# Reading the interface of a minibinder with ribosomal protein uL22

The target is the bacterial large ribosomal subunit protein uL22, and the starting design is a 63-residue minibinder.

Target sequence: MESRATAKFMRVSPRKTRLVARNIDGLPVEDAMNLLRFTPNKPAGVLYDVLRSALANAQQMPGVDVDAMVVKQVVVNEGPSWKRFLPRAQGRATRIKKRTSHITVILAEGQE

Starting design: PSLEERARAKAKQLMSELPPEYYNISYRLKKDGDGYLIIVEAPFIEDGIPSVDLLFNPFDENQ

Folding the sequences together gives this model.
Amino acid sequence: MESRATAKFMRVSPRKTRLVARNIDGLPVEDAMNLLRFTPNKPAGVLYDVLRSALANAQQMPGVDVDAMVVKQVVVNEGPSWKRFLPRAQGRATRIKKRTSHITVILAEGQE
Amino acid sequence: PSLEERARAKAKQLMSELPPEYYNISYRLKKDGDGYLIIVEAPFIEDGIPSVDLLFNPFDENQ
Repeated sequence: MESRATAKFMRVSPRKTRLVARNIDGLPVEDAMNLLRFTPNKPAGVLYDVLRSALANAQQMPGVDVDAMVVKQVVVNEGPSWKRFLPRAQGRATRIKKRTSHITVILAEGQE
Repeated sequence: PSLEERARAKAKQLMSELPPEYYNISYRLKKDGDGYLIIVEAPFIEDGIPSVDLLFNPFDENQ
């Protein structure tokens, strides 16, 4: 039994986010959420929200024991960079590049 | 309309633009400086796996 949650197009540092993610990988969900609550940085806040949504979504499935759920995997990928040309009447264009991240949390029931 | 009311209207607009495979779509507002962060939660099923997408949208007076 797995549950997934993905935060898309986040403006957070992938490197800092992966550092926080390493601290929760493999933990019971309750322990991971507590750790994130006491980590005062933006990536931890994002991960907390993602983890909470994954858990809430899992609770809607029949027969799921949320107390047995663990963080199976956290994947932080660089998302697509958004490029925009801002055309003007004179043909002038301004290039804008925005970096994004996708953060995926996978929860699974622990083995018993 | 207040900034909060405008943020709620934007959140509802974003929810209405999502494709029909999402179900039980909801949103939250989170204070973010002088504005808000709109978090839209969009659950779906992928290959039998319960999944949710979270869409984070900053909202301020320049919106």

Every structure and binding outcome here comes from computation rather than experiment.

The binder lays its third strand alongside the target's N-terminal strand, with binder Pro50, Val52 and Leu54 making backbone hydrogen bonds to target Arg4, Thr6 and Lys8. Binder Asp53 forms a salt bridge with target Lys8, and binder Phe56 rests against target Ala7 and Met10. The rest of the sheet faces a target helix, where binder Arg28 and Lys30 pair with target Asp49 and binder Glu41 hydrogen-bonds to target Ser53.

All mutations are in the binder, and each mutant is compared with its parent, the best design so far.

## 1. Val52→Thr/Pro58→Asp

Bearing Val52→Thr/Pro58→Asp, the binder is predicted to bind the target more strongly. Thr52 keeps valine's branched shape and backbone pairing, but hydrogen-bonds to target Asn57, which valine only leaned against. Asp58 forms a salt bridge with target Arg11, where proline had no steady partner. Binder Glu41 and Ser51 lose their hydrogen bonds to the target helix. Either new polar contact could account for the gain, and both mutations are carried forward.

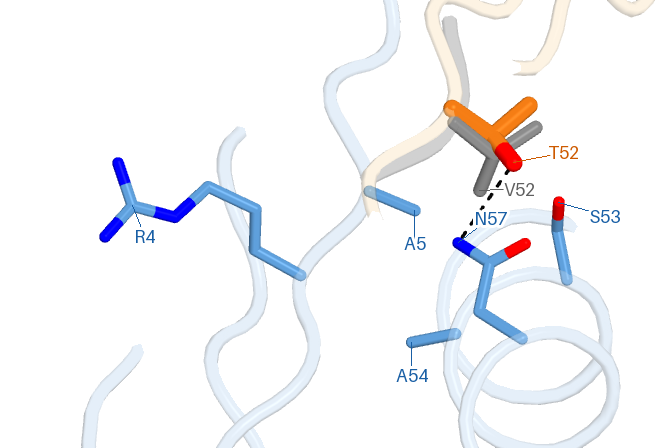
Val52→Thr, with the old side chain gray, the new one orange, and target Arg4, Ala5, Ser53 and Asn57 blue. These views use one predicted model apiece and draw its polar contacts as dashes; the text follows the consensus of the predictions, so the two can differ.

## 2. Ile39→Arg/Ser51→Gln/Asp53→Asn

Of the parent and the Ile39→Arg/Ser51→Gln/Asp53→Asn mutant, the better predicted binder is the parent, by far. The mutant cannot be placed reliably, so we have only the old contacts to read. Ile39 grazes target Asp49, Ser51 lies against target Arg4, and Asp53 pairs with target Lys8. Neutral asparagine cannot keep that salt bridge, which is a plausible cost, though the other mutations may contribute.

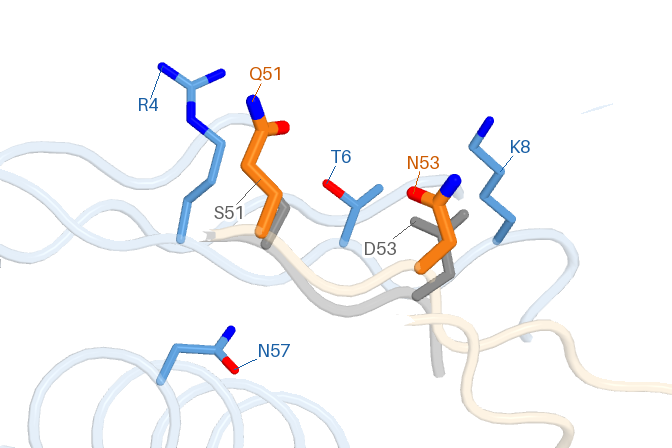
Ser51→Gln/Asp53→Asn with target Arg4, Thr6, Lys8 and Asn57.

## 3. Tyr23→Met/Ser51→Arg

Here Tyr23→Met/Ser51→Arg keeps predicted binding about steady. Tyr23, in a binder loop, has only a glancing contact with target Gln60 to lose. Arg51 still lies against target Arg4, now bringing like charges together. Binder Ile49 slips off target Ser3 and Arg4, and binder Pro50 loses its backbone bond to the latter. This end of the strand seems to tolerate some loosening, and the parent stays.

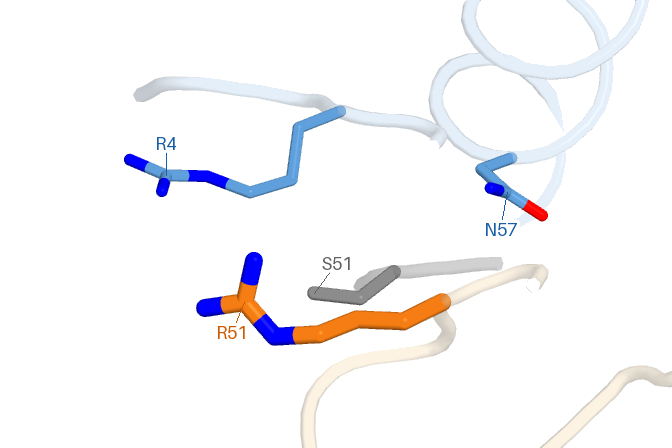
Ser51→Arg with target Arg4 and Asn57.

## 4. Phe56→Leu

The computed outcome for Phe56→Leu, against the parent, is a gain. Leucine keeps the backbone bond to target Lys8 and the packing against target Met10 and Val46, while trading contact with target Ala7 for Lys8. Binder Leu54 now reaches that alanine, and binder Asp58 settles against target Arg11 and adds a salt bridge to target Lys42, although binder Ser51 and Asp53 lose some packing. The smaller side chain probably lets this end of the strand seat more closely. Leu56 is carried forward.

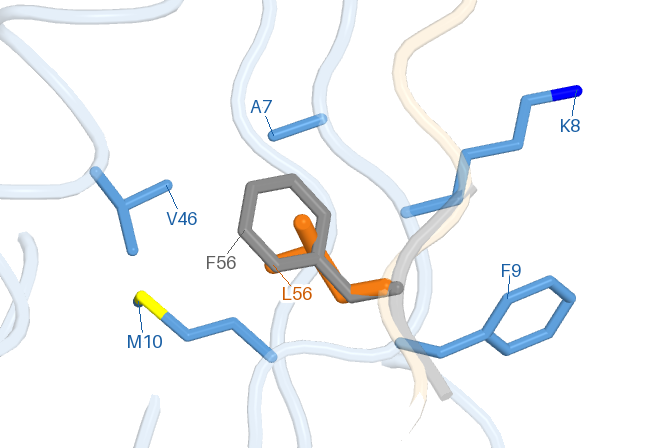
Phe56→Leu with target Ala7, Lys8, Met10 and Val46.

## 5. Ile39→Gly/Leu55→Val/Leu56→Glu

For Ile39→Gly/Leu55→Val/Leu56→Glu, the predicted call is much worse. No dependable model of the complex emerges. Glu56 would put a charge where leucine meets target Met10 and Val46, Val55 shortens a side chain that lies along target Lys8, and Gly39 may destabilize the binder's second strand. These effects cannot be separated here, and none of the mutations is kept.

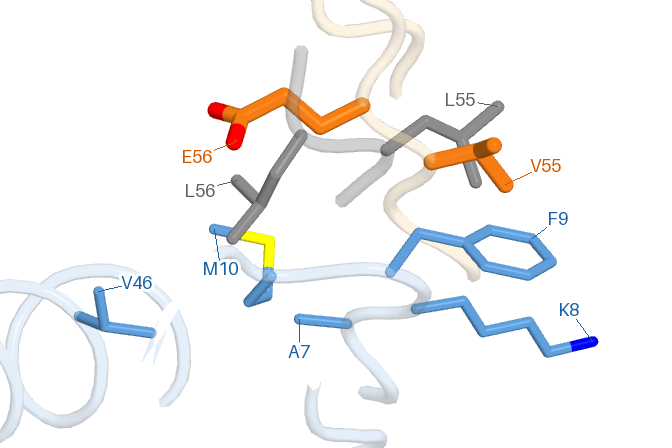
Leu55→Val/Leu56→Glu with target Lys8, Phe9, Met10 and Val46.

## 6. Lys30→Ser/Asp53→Leu

Carrying Lys30→Ser/Asp53→Leu, the binder is expected to bind far worse than the parent, and its position on the target becomes uncertain. In the parent, Lys30 pairs with target Asp49 and hydrogen-bonds to the backbone of target Gly45, while Asp53 pairs with target Lys8. Removing charge complementarity at the helix and the strand together is the likely trouble. The parent stays.

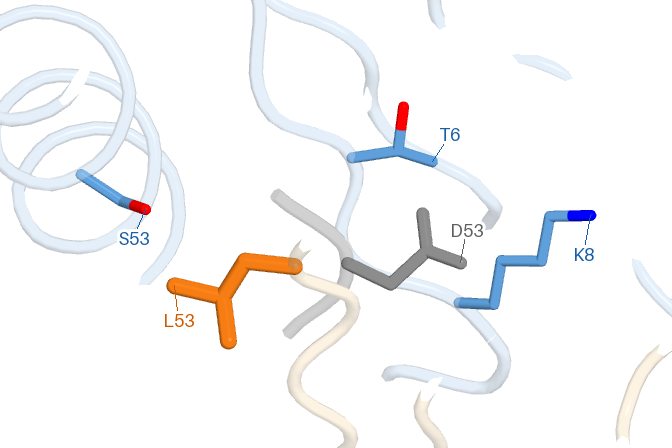
Asp53→Leu with target Thr6, Lys8 and Ser53.

## 7. Ser51→Asp/Leu54→Ile

With Ser51→Asp/Leu54→Ile, the binder is predicted to bind less strongly. Asp51 touches target Arg4 without forming a salt bridge, and binder Glu46 loses its own bridge to that arginine. Leu54 spans the target's strand and helix, touching Thr6, Ala7, Asp49, Val50 and Ser53. Isoleucine preserves the backbone bonds but packs only against target Ala7 and Val50. Poorer filling of this groove is a reasonable suspect, though Asp51 may also matter. Neither is kept.

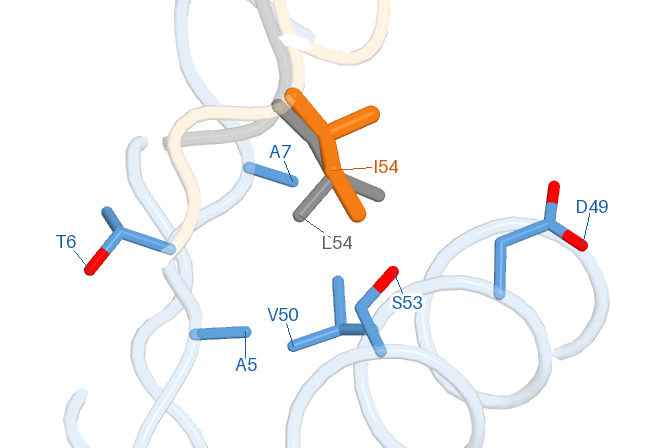
Leu54→Ile with target Thr6, Ala7, Asp49, Val50 and Ser53.

## 8. Ile39→Thr

Between the parent and the Ile39→Thr mutant, the prediction favors neither. Isoleucine only brushes target Asp49 from the binder's second strand, and threonine has no persistent contact. Binder Glu41 regains its hydrogen bond to target Ser53, while binder Leu56 loses its packing against target Lys8. A peripheral site apparently accepts another beta-branched residue suited to a strand. The parent retains Ile39.

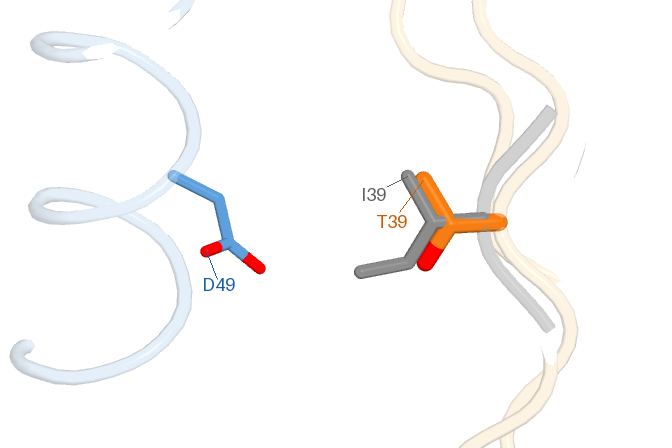
Ile39→Thr with target Asp49.

## 9. Pro50→Gln/Thr52→Asp/Leu56→Met

Here Pro50→Gln/Thr52→Asp/Leu56→Met sharply lowers predicted binding and leaves no trustworthy arrangement to inspect. All three positions pair with the target's backbone in the parent. Their side chains are busy too: Pro50 sits against target Asn57 and Met61, Thr52 hydrogen-bonds to that asparagine, and Leu56 covers target Met10 and Val46. Aspartate is a poor strand former and might upset the pairing, but no single mutation can be blamed. All are dropped.

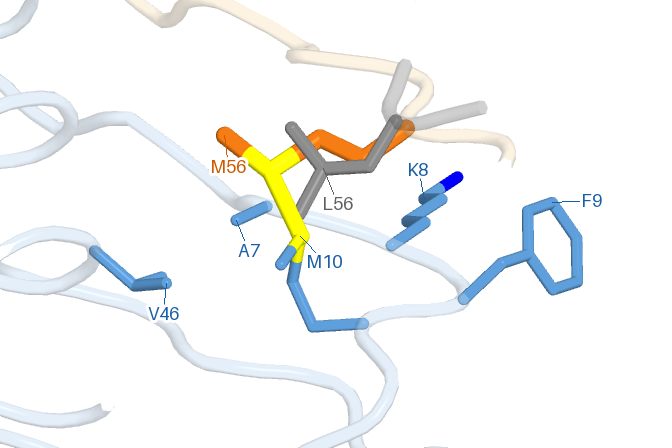
Leu56→Met with target Ala7, Lys8, Met10 and Val46.

## 10. Leu54→Tyr

The computed outcome for Leu54→Tyr, relative to the parent, is a large loss. Leucine fits between target Ala7 on the strand and target Asp49, Val50 and Ser53 on the helix, whereas the mutant finds no convincing placement. The likeliest reading is that a phenol ring is too bulky for this groove while the backbones remain paired. Leu54 stays.

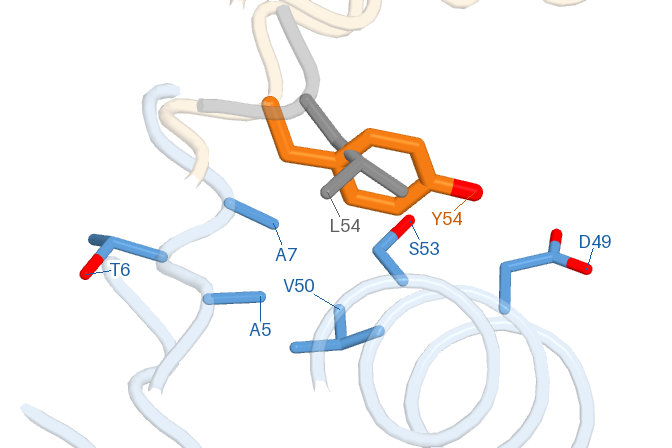
Leu54→Tyr with target Ala5, Ala7, Asp49, Val50 and Ser53.

## 11. Lys30→Gln/Leu56→Phe

For Lys30→Gln/Leu56→Phe, the predicted call is worse. Gln30 only skims target Asp49, giving up lysine's salt bridge and its bond to the backbone of target Gly45. Phe56 returns to target Ala7, and binder Leu54 loses contact with target Ala7 and Asp49. This fits the preference for leucine in mutant 4, and the missing charge may add to the cost. The parent is unchanged.

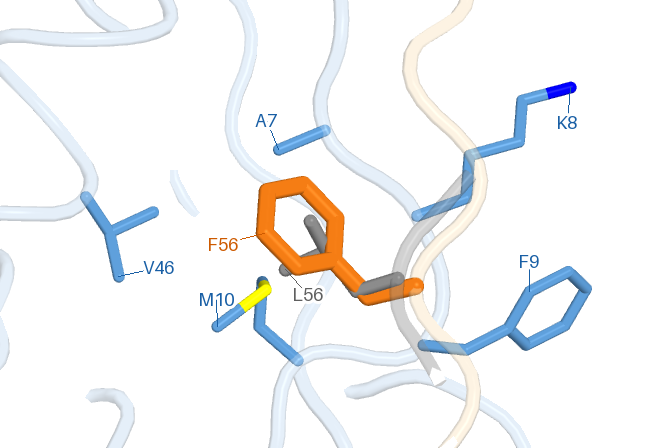
Leu56→Phe with target Ala7, Lys8, Met10 and Val46.

## 12. Leu37→Tyr

Carrying Leu37→Tyr, the binder is modelled as binding far worse than the parent. Leu37, on the second strand, just reaches target Val46, and tyrosine makes only light contact with target Lys42, Val46 and Asp49. Packing is lost between binder Leu56 and target Lys8, and between binder Asp58 and target Arg11. The ring may crowd the helix, but these modest changes do not explain so large a drop. Leu37 stays.

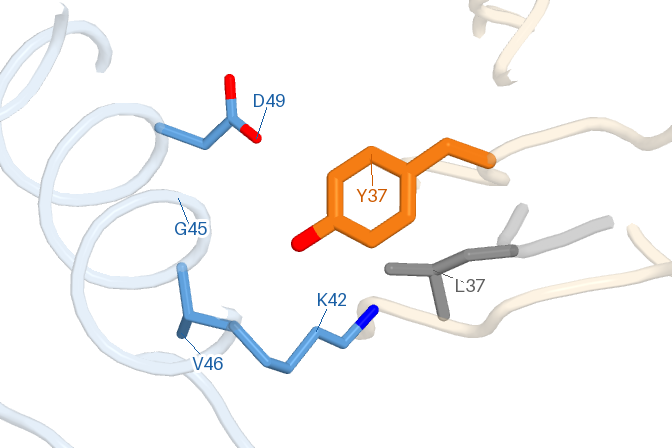
Leu37→Tyr with target Lys42, Gly45, Val46 and Asp49.

## 13. Tyr23→Glu/Arg28→Tyr/Leu55→Ile

Bearing Tyr23→Glu/Arg28→Tyr/Leu55→Ile, the binder is predicted to bind more strongly. Arg28 pairs with target Asp49 but also lies close to the positive charge of target Arg52. Tyr28 hydrogen-bonds to the same aspartate without that repulsion. Ile55, whose branching suits a strand, meets target Phe9 where leucine met target Lys8, and position 23 has no steady contact before or after. Binder Glu41 recovers its bond to target Ser53, while binder Leu56 loses its packing against target Lys8. Charge relief and the new packing are both plausible contributors, though neither is isolated. All three mutations are carried forward.

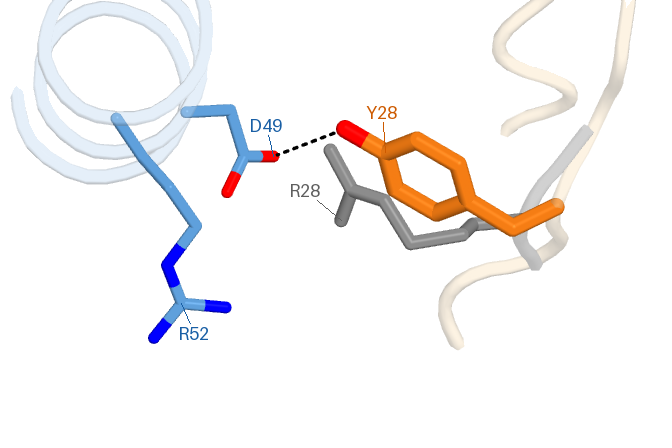
Arg28→Tyr with target Asp49 and Arg52.

## 14. Leu54→Ile

Of the parent and the Leu54→Ile mutant, the parent is much the better predicted binder. Isoleucine keeps the backbone bonds and the contact with target Ala7, but no longer reaches target Asp49. Binder Tyr28 and Lys30 also lose their bonds to that aspartate, and binder Asp32 loses its salt bridge to target Lys42. With the mutation now isolated, it seems that moving the branch point toward the backbone is enough to disturb how the sheet meets the helix. Leu54 is retained.

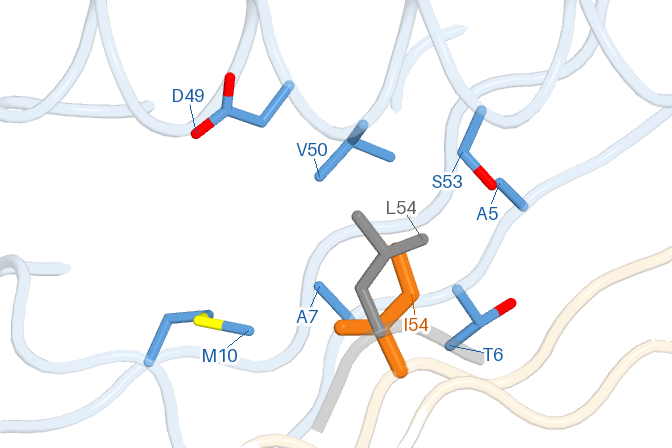
Leu54→Ile with target Ala7, Met10, Asp49, Val50 and Ser53.

## 15. Ile39→Ser/Pro50→Asn

Here Ile39→Ser/Pro50→Asn greatly lowers computed binding. Asn50 keeps the backbone bond to target Arg4 and adds a hydrogen bond to the backbone of target Asn57, but gives up proline's contact with target Met61. Ser39 has no steady partner, and binder Glu41 lets go of target Ser53. Proline's rigidity and nonpolar ring may be missed, or serine may support the sheet less well than isoleucine or threonine. Both mutations are dropped.

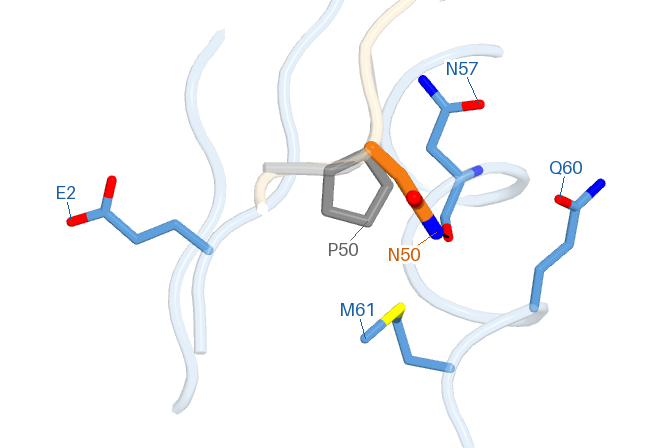
Pro50→Asn with target Glu2, Asn57, Gln60 and Met61.

## 16. Leu37→Val/Glu41→Pro/Asp58→Gly

Against the parent, the predicted outcome for Leu37→Val/Glu41→Pro/Asp58→Gly is a heavy loss, with no reliable bound structure. Gly58 cannot make aspartate's salt bridges to target Arg11 and Lys42. Pro41 removes the side chain that bonds to target Ser53 and could distort the second strand, while Val37 trims a residue at the fringe of target Val46. The glycine and proline look the more disruptive, but that is inference. The parent stays.

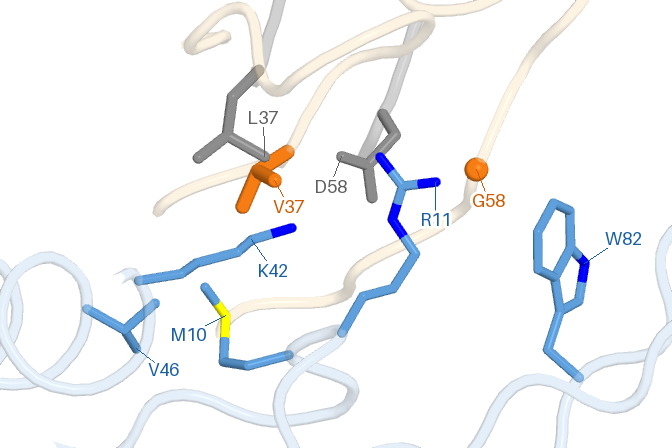
Leu37→Val/Asp58→Gly with target Met10, Arg11, Lys42 and Val46.

## 17. Asp53→Glu

For Asp53→Glu, the computed call is far worse. Glutamate keeps the salt bridge to target Lys8 and even adds packing against it, while binder Tyr28 loses its hydrogen bond to target Asp49. The extra methylene may shift the sheet, but the contacts do not account well for the size of the loss. Asp53 is retained.

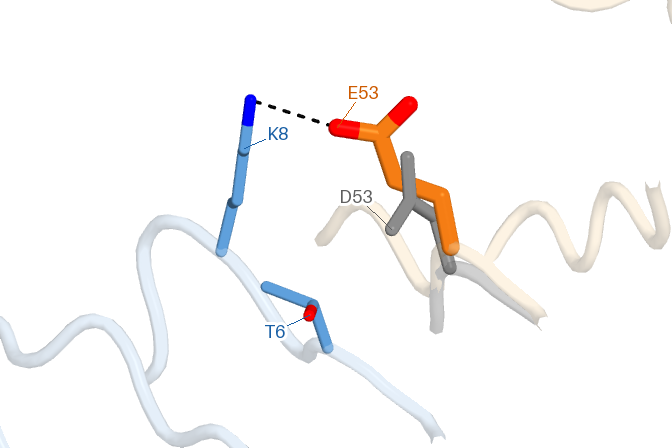
Asp53→Glu with target Thr6 and Lys8.

## 18. Leu56→Glu

Carrying Leu56→Glu, the binder is expected to bind much worse than the parent. Glutamate keeps the backbone bond to target Lys8 and the contact with target Met10, but leaves target Val46 and hydrogen-bonds to the backbone of target Arg11. Binder Tyr28 and Leu54 lose their hold on target Asp49, and binder Asp32 parts from target Lys42. A carboxylate probably pays too much to shed water at this nonpolar patch. Leu56 stays.

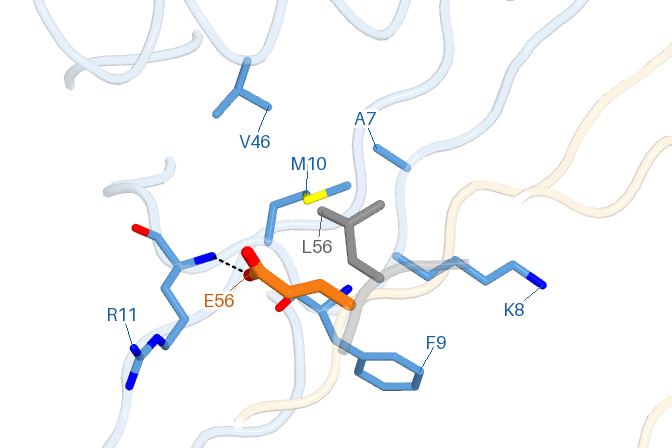
Leu56→Glu with target Lys8, Met10, Arg11 and Val46.

## The final design and what the target wants

The best design overall is mutant 13, which carries Tyr23→Glu/Arg28→Tyr/Val52→Thr/Leu55→Ile/Phe56→Leu/Pro58→Asp relative to the start. It is predicted to bind far better than the starting design, and its interface is modelled with confidence.

Final design: PSLEERARAKAKQLMSELPPEYENISYYLKKDGDGYLIIVEAPFIEDGIPSTDLILNDFDENQ

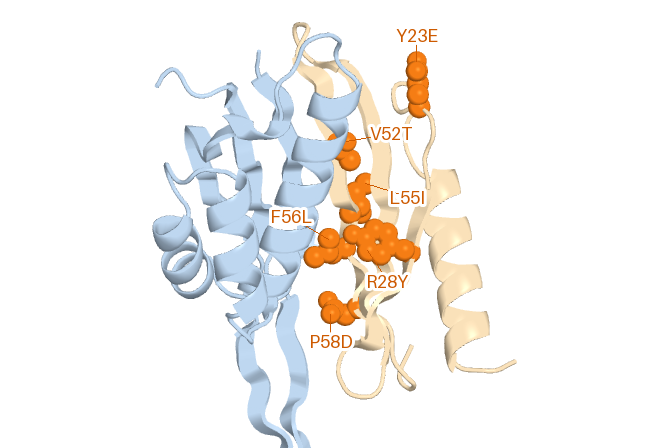
The whole final complex, with the target pale blue, the binder pale orange, and side chains that differ from the start as orange spheres.

The predictions favor a binder that extends the target's sheet, pairing binder positions 50, 52, 54 and 56 with the backbone of target Arg4, Thr6 and Lys8. The clearest side-chain preferences are leucine at 54, between the target's strand and helix, and leucine at 56, against target Met10 and Val46. Proline at 50 near target Met61, threonine at 52 for target Asn57 and isoleucine at 55 beside target Phe9 also belong to the favored design, though their evidence comes from combined mutations.

Around that core, the favored design matches the target's charges. Binder Asp53 meets target Lys8, binder Asp58 meets target Arg11 and Lys42, and binder Asp32 and Glu46 meet target Lys42 and Arg4 respectively. Target Asp49 is held by binder Lys30 and by Tyr28, a neutral donor that avoids repelling target Arg52.

The predictions tolerate some change at binder positions 23, 39 and 51. They disfavor isoleucine or tyrosine at 54, glutamate or phenylalanine at 56, tyrosine at 37 and glutamate at 53. Even a conservative substitution can be costly here, so the shapes to favor are those that keep the strands paired while the binder's sheet stays seated against the target helix.